# Designing a minibinder for a HepT-like ribonuclease domain protein

The target is a HepT-like ribonuclease domain-containing protein from an unclassified Prevotella.

Target sequence: MREHSRDHGRLEDILKYAKNVEQIVNGITYEQFVDDIRIYYSVMKNIEVIGEAANMLTRHFRETHTELPWRLIVSMRNVLVHGYAQVSDADLWQTATNDILPLREQVQRYLSDIDWEQWAQGENPYTEIDNAVYKQAIESARRMKAKGYAVEDIVEITGLTNEEIERL

Starting minibinder: RPPSAMEALIYLLREAEPDLSEEAFAEAFDLIAEYVVAARQFKRETGVDPSVWSVDDFRRFGESQGLPPLSDRQLEVLREFMAELARR

Every structure described here, and every gain, loss or lack of change in binding, is a computational estimate rather than a measurement.

## Around target Gln136 and Arg143

What does F25W do in helix 2 of the binder? It is predicted to boost binding, and the mutant becomes the current lead. Phe25 only grazes target Gln136, and the larger Trp25 does much the same. Elsewhere, binder Arg40 gains a salt bridge to target Glu156. The bulkier ring may influence how the helix sits, but its own contacts do not explain the gain.

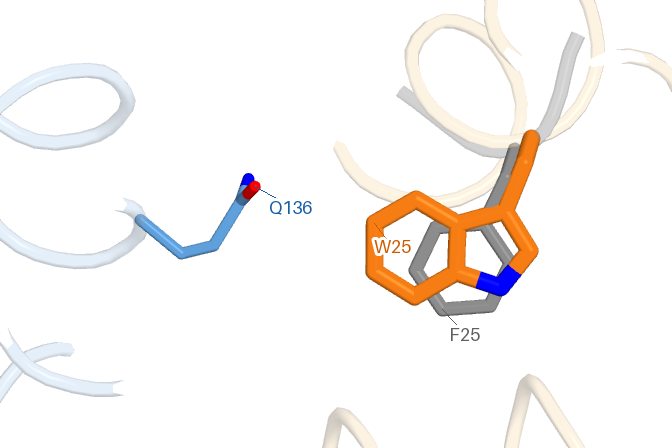
F25W beside target Gln136, with the old side chain in gray, the new one in orange and the target's residues in blue. These views use one predicted model apiece and draw its polar contacts as dashes; some don't hold up in repeat predictions, and the text doesn't count them.

How does I10V, in helix 1, compare? It ranks lower, and the current lead stays. Ile10 rests against target Val133 and Gln136, whereas the Val10 mutant cannot be placed on the target reliably. Valine is one carbon smaller, so with these neighbors it may supply too little nonpolar contact to settle the helix.

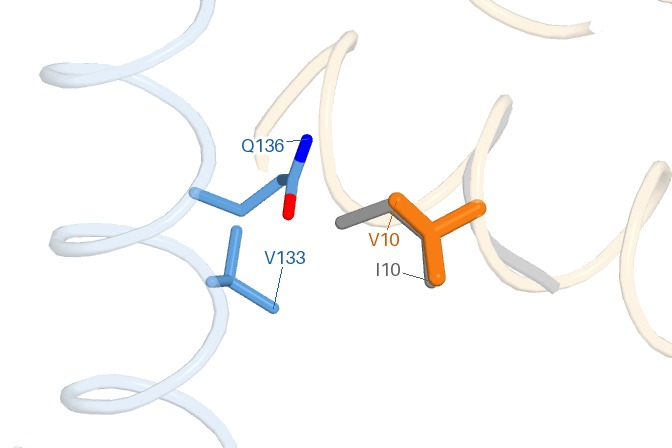
I10V with target Val133 and Gln136, the mutant overlaid on the earlier pose.

What happens when A26D puts an acid on helix 2? Predicted affinity is essentially unchanged, and the substitution is not kept. Ala26 has no consistent partner, while Asp26 lies against target Arg143 and forms a salt bridge with it. Binder Asp30 already pairs with that arginine, so another acid may add little, especially after the cost of shedding water from both charges.

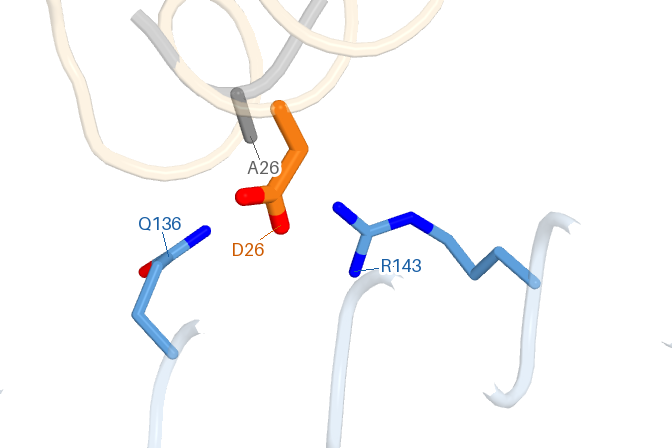
A26D with target Gln136 and Arg143.

## The nonpolar patch at target Val133

What comes of making E7F and I10V together? The pair is computed to be strongly favorable, and both substitutions enter the current lead. Glu7, in the loop before helix 1, touches target Val133 but sits near the like-charged Asp130. Phe7 removes that charge and spreads over target Arg59, Val133, Tyr134, Ala137, Gly159 and Leu160. Val10 keeps the contacts Ile10 had with Val133 and Gln136 and adds Ala137.

The binder also moves. Its Tyr11 now hydrogen-bonds to target Asp130, and both Tyr11 and Arg14 meet Val133. Binder Arg1 gives up its salt bridge to Asp130, and Met6 leaves Val133 and Gln136. Since I10V alone is unfavorable, the gain appears to need Phe7, although whether Val10 helps alongside it remains open.

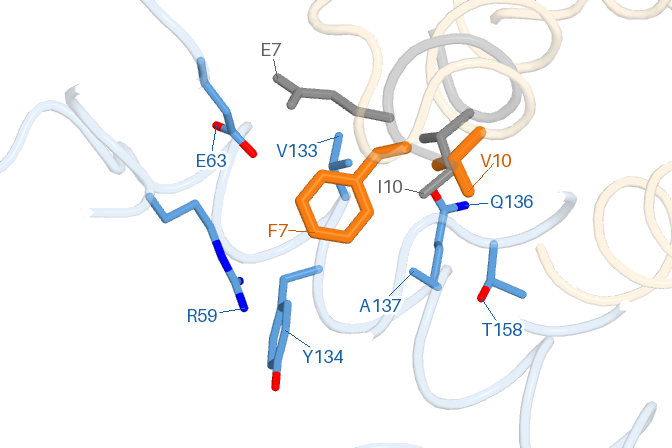
E7F and I10V with target Arg59, Val133, Tyr134, Gln136 and Ala137, the earlier binder overlaid on the new pose.

What is the effect of Y11F, which removes a hydroxyl from helix 1? Predicted affinity is much lower, so Tyr11 stays. Tyrosine hydrogen-bonds to target Asp130 while leaning on Val133. Phenylalanine cannot make that bond and only brushes Val133. The pose changes, and binder Phe7 loses target Tyr134 and Ala137, which suggests that the hydroxyl helps position the neighboring nonpolar contacts too.

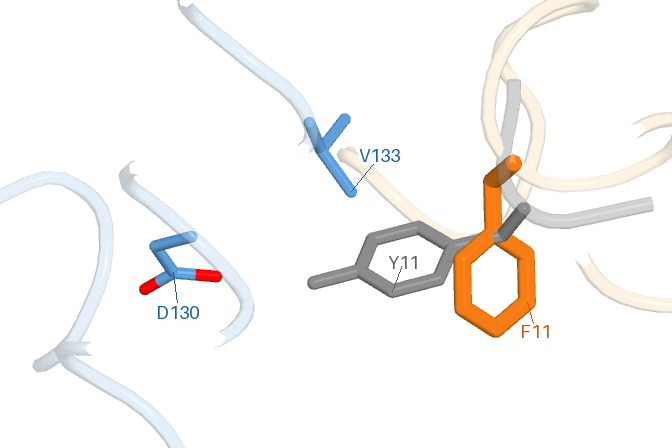
Y11F with target Asp130 and Val133.

## Beside target Glu156 and Gln136

How does L85Q fare in helix 4? It ranks about level with the current lead and is not adopted. Leu85 lies against target Glu156, and the polar Gln85 makes only slight contact there. Loosening this contact has no clear cost, so it probably contributes little.

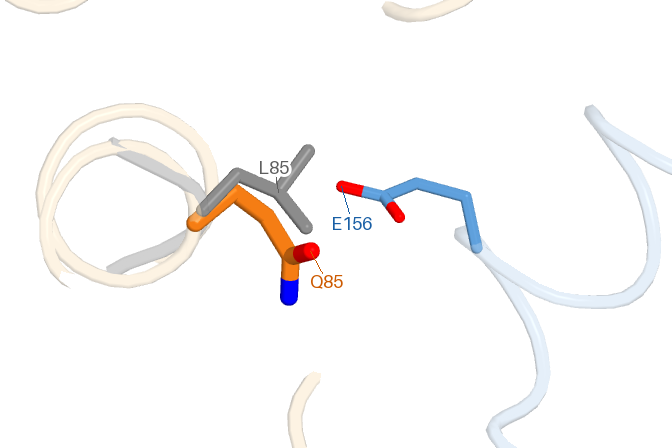
L85Q with target Glu156, the earlier binder overlaid on the new pose.

And R14Q, back in helix 1? The calculation strongly disfavors it, and Arg14 is retained. Arginine lies along target Val133 and Gln136 and hydrogen-bonds to the latter, while the shorter glutamine just skims both.

As the binder repositions, its Asp30 loses a salt bridge to target Lys147 and its Arg40 loses one to Glu152. Binder Arg40 and Arg44 gain contact with target Asp153, the latter through a salt bridge, but this evidently does not compensate. Arginine's long stem and hydrogen-bonding tip seem to suit a site that is part nonpolar and part polar.

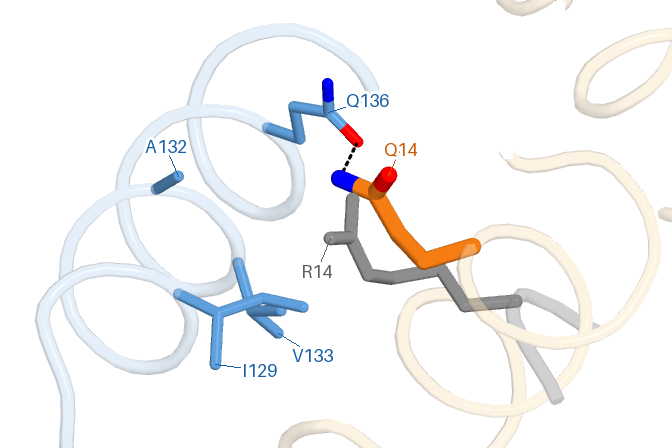
R14Q with target Ile129, Ala132, Val133 and Gln136.

## From target Arg143 to Ile157

What does V37M do in helix 2? It is predicted to diminish binding sharply and is set aside. Val37 sits against target Tyr149 and Asp153, but with Met37 no dependable binding arrangement emerges. Methionine is also nonpolar, so shape is the likelier issue: a longer chain may not fit where compact valine does.

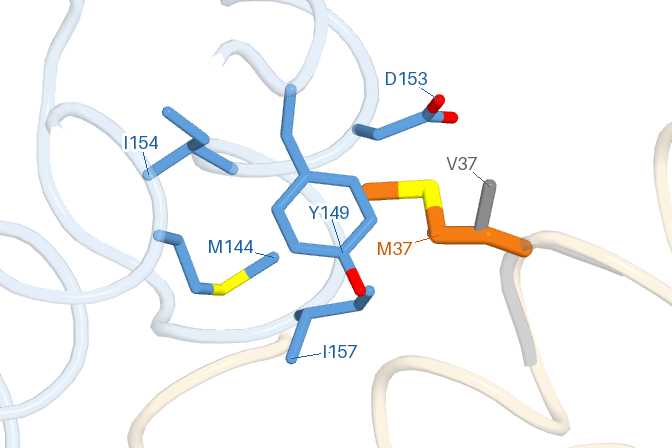
V37M with target Met144, Tyr149, Asp153, Ile154 and Ile157, the mutant overlaid on the earlier pose.

What about V37E at the same position? This mutant ranks far lower, and Val37 stays. Its placement is too uncertain to show what replaces valine's contacts with target Tyr149 and Asp153. Glutamate, like methionine, is longer than valine, and it would also bring a negative charge close to Asp153.

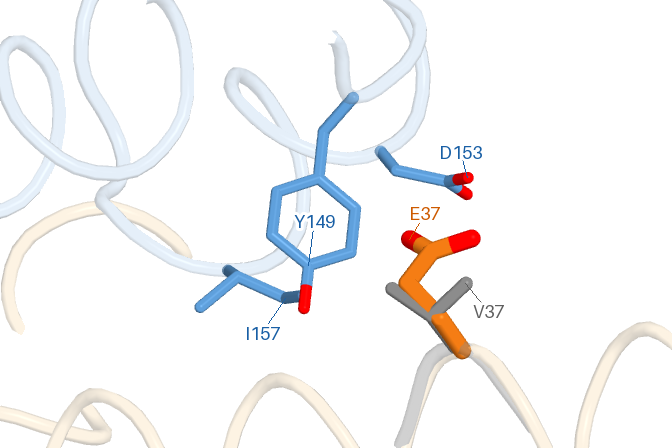
V37E with target Tyr149, Asp153 and Ile157, the mutant overlaid on the earlier pose.

How does the binder respond to two charge reversals, R1D and D30K? Together they are computed to be highly unfavorable, and neither is kept. In the current lead, Arg1 at the chain's start has no lasting target contact, while Asp30 in helix 2 forms salt bridges with target Arg143 and Lys147. The mutant has no trustworthy pose. Lysine facing those positive charges is a plausible cause, though the two substitutions are not tested separately.

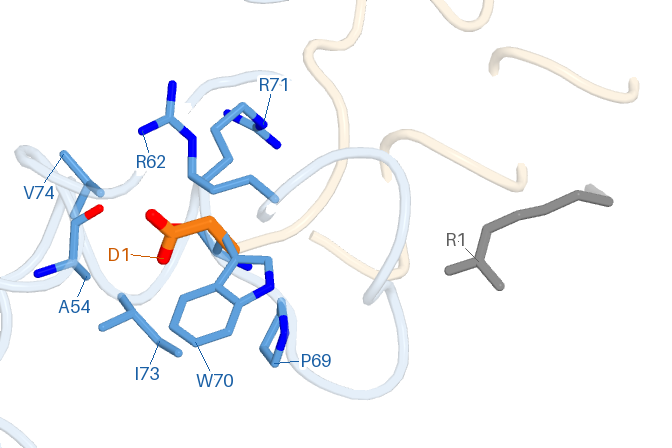
R1D with target residues including Arg62, Pro69, Trp70 and Arg71, the mutant overlaid on the earlier pose.

Where does F81L, in helix 4, leave the design? Its predicted affinity is far lower, so Phe81 remains. The ring rests on target Ile157, and the Leu81 mutant cannot be docked with confidence. Leucine keeps the nonpolar character but is smaller and lacks a flat face. It may fail to reach Ile157, or may support the binder's own fold less well.

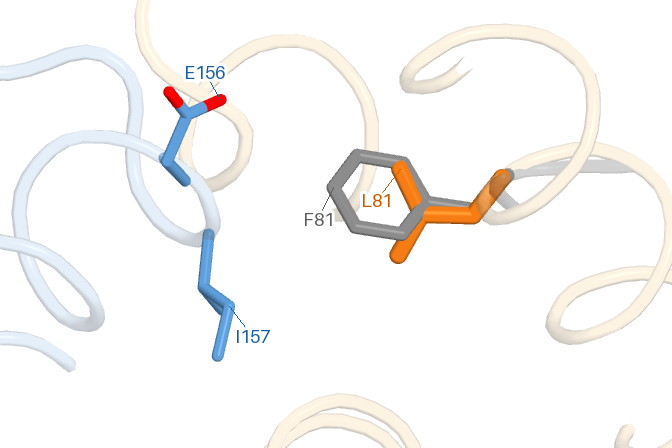
F81L with target Glu156 and Ile157, the mutant overlaid on the earlier pose.

What follows from pairing A33L with V37R in helix 2? The mutant is heavily disfavored by the calculation, leaving the current lead in place. Ala33 nestles against target Met144 and Ile157, and Val37 against Tyr149 and Asp153. With both enlarged, the model finds no convincing complex, even though arginine could in principle pair with Asp153. Crowding would fit the other results at position 37, but the blame cannot be divided between these substitutions.

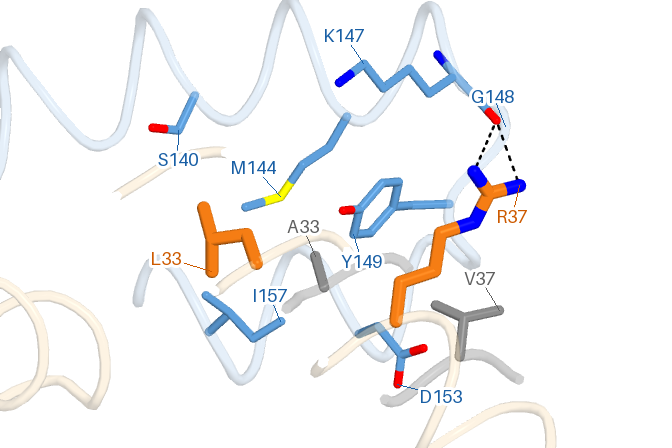
A33L and V37R with target Ser140, Met144, Lys147, Tyr149, Asp153 and Ile157.

## Helix 1 and the ends of the binder

What does an acid do at position 14, in R14D? It is predicted to diminish binding greatly and is dropped. In place of arginine's contacts with target Val133 and Gln136, including the hydrogen bond, there is no well-defined pose. Both aspartate and glutamine are shorter than arginine and lack its positive charge, so reach, charge or both may matter.

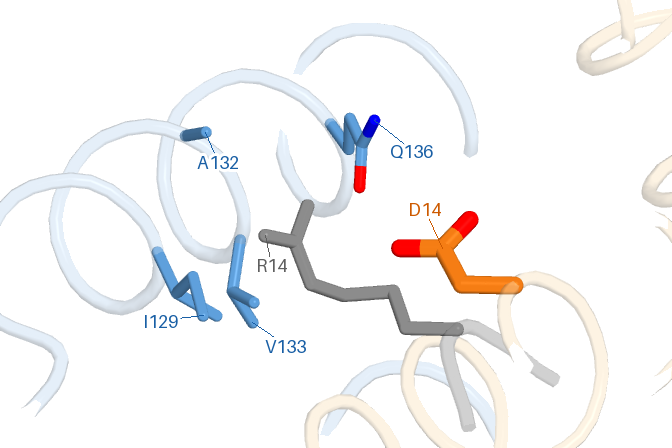
R14D with target Ile129, Ala132, Val133 and Gln136.

How do L9S in helix 1 and R88M at the C-terminus perform together? They rank much lower, and neither is carried forward. Leu9 only grazes target Ile157, whereas Ser9 hydrogen-bonds to its backbone. Arg88 lightly touches target Glu156, whereas Met88 settles against Arg71.

These new contacts come with a changed pose, in which binder Arg14 leaves target Val133 and Gln136 and binder Ala33 leaves Met144. The losses appear to outweigh the gains, though either substitution could be responsible.

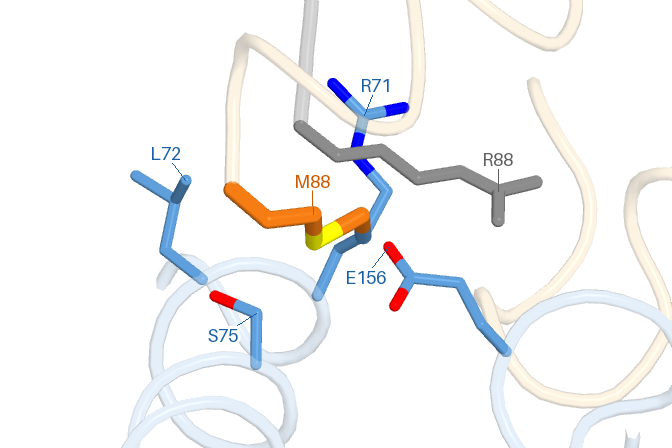
R88M with target Arg71, Leu72, Ser75 and Glu156.

What about two histidines, from S4H and L9H? The combination is computed to be unfavorable, and the current lead holds. In the opening loop, Ser4 brushes target Glu63 and His4 brushes Gly159 instead. His9 loses leucine's faint contact with target Ile157.

The binder shifts: its Phe7 trades target Tyr134 for Gln136, its Val10 loses Val133 and Gln136, and its Arg44 gains a salt bridge to Asp153. Both mutants that replace Leu9 move the pose, hinting at a structural role for it, but each carries a second substitution.

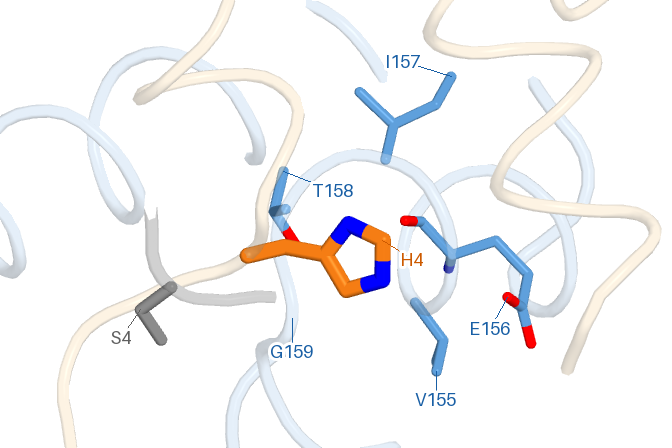
S4H with target Val155 through Gly159, the earlier binder overlaid on the new pose.

How does M6T fare in the opening loop? It is favored by the calculation and joins the current lead. Met6 makes only glancing contact with target Arg59, Arg62, Glu63 and Gly159, while Thr6 sits firmly against Gly159. Glycine has no side chain, so a short residue may approach it closely with less flexibility to give up. The gain comes despite binder Arg40 losing its salt bridge to target Glu152.

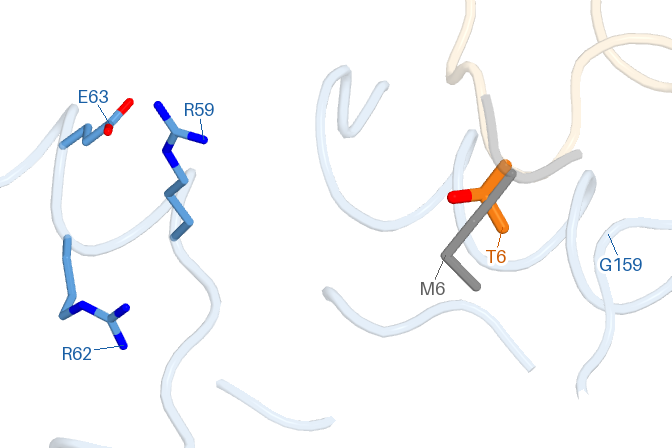
M6T with target Arg59, Arg62, Glu63 and Gly159.

What happens when F7E restores the original glutamate? Predicted affinity is far lower, and Phe7 is kept. The ring covers target Val133, Tyr134, Ala137 and Gly159, while the Glu7 mutant has no reliable placement. Glutamate is a poor match for that largely nonpolar surface and could be repelled by Asp130. This single substitution supports a central role for Phe7 in the earlier gain from E7F with I10V.

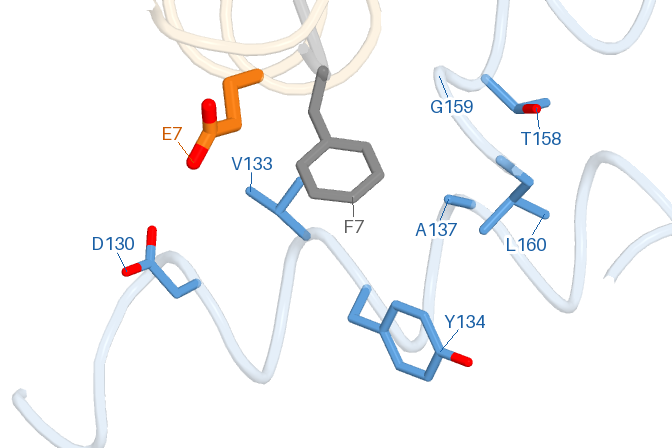
F7E with target Asp130, Val133, Tyr134, Ala137, Gly159 and Leu160.

## The interface as a whole

The best design overall carries M6T, E7F, I10V and F25W. It ranks far higher than the starting minibinder, and its interface is modelled with confidence.

Final minibinder: RPPSATFALVYLLREAEPDLSEEAWAEAFDLIAEYVVAARQFKRETGVDPSVWSVDDFRRFGESQGLPPLSDRQLEVLREFMAELARR

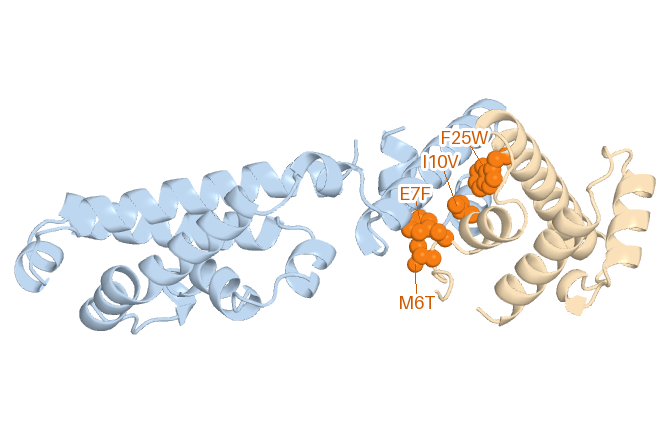
The whole final complex, with the target in pale blue, the binder in pale orange and the side chains that differ from the start as orange spheres.

What does this target want from a binder? Around target Val133, Tyr134 and Ala137, the predictions favor an aromatic ring at binder position 7, accompanied here by Val10 and by a compact Thr6 against target Gly159. They also favor side chains that combine surface contact with a hydrogen bond: Tyr11 to target Asp130, and Arg14 to Gln136. Tryptophan is preferred to phenylalanine at position 25, for unclear reasons.

Around target Met144, Tyr149 and Ile157, the preferred design uses small Ala33 and Val37 together with aromatic Phe81. Binder Phe29 and Val36 also touch Ile157, though neither is varied. Complementary charges flank this patch, with binder Asp30 facing target Arg143 and Lys147, Arg40 facing Asp153, and Arg88 facing Glu156.

The predictions argue against glutamate at position 7, losing the hydroxyl at 11, shorter side chains at 14, longer ones at 37 and leucine at 81. Reversing the charge at 30 and replacing Leu9 are also suspect, although both appear only in paired substitutions. An extra salt bridge or hydrogen bond does not by itself secure a predicted gain, particularly when the main contacts slip.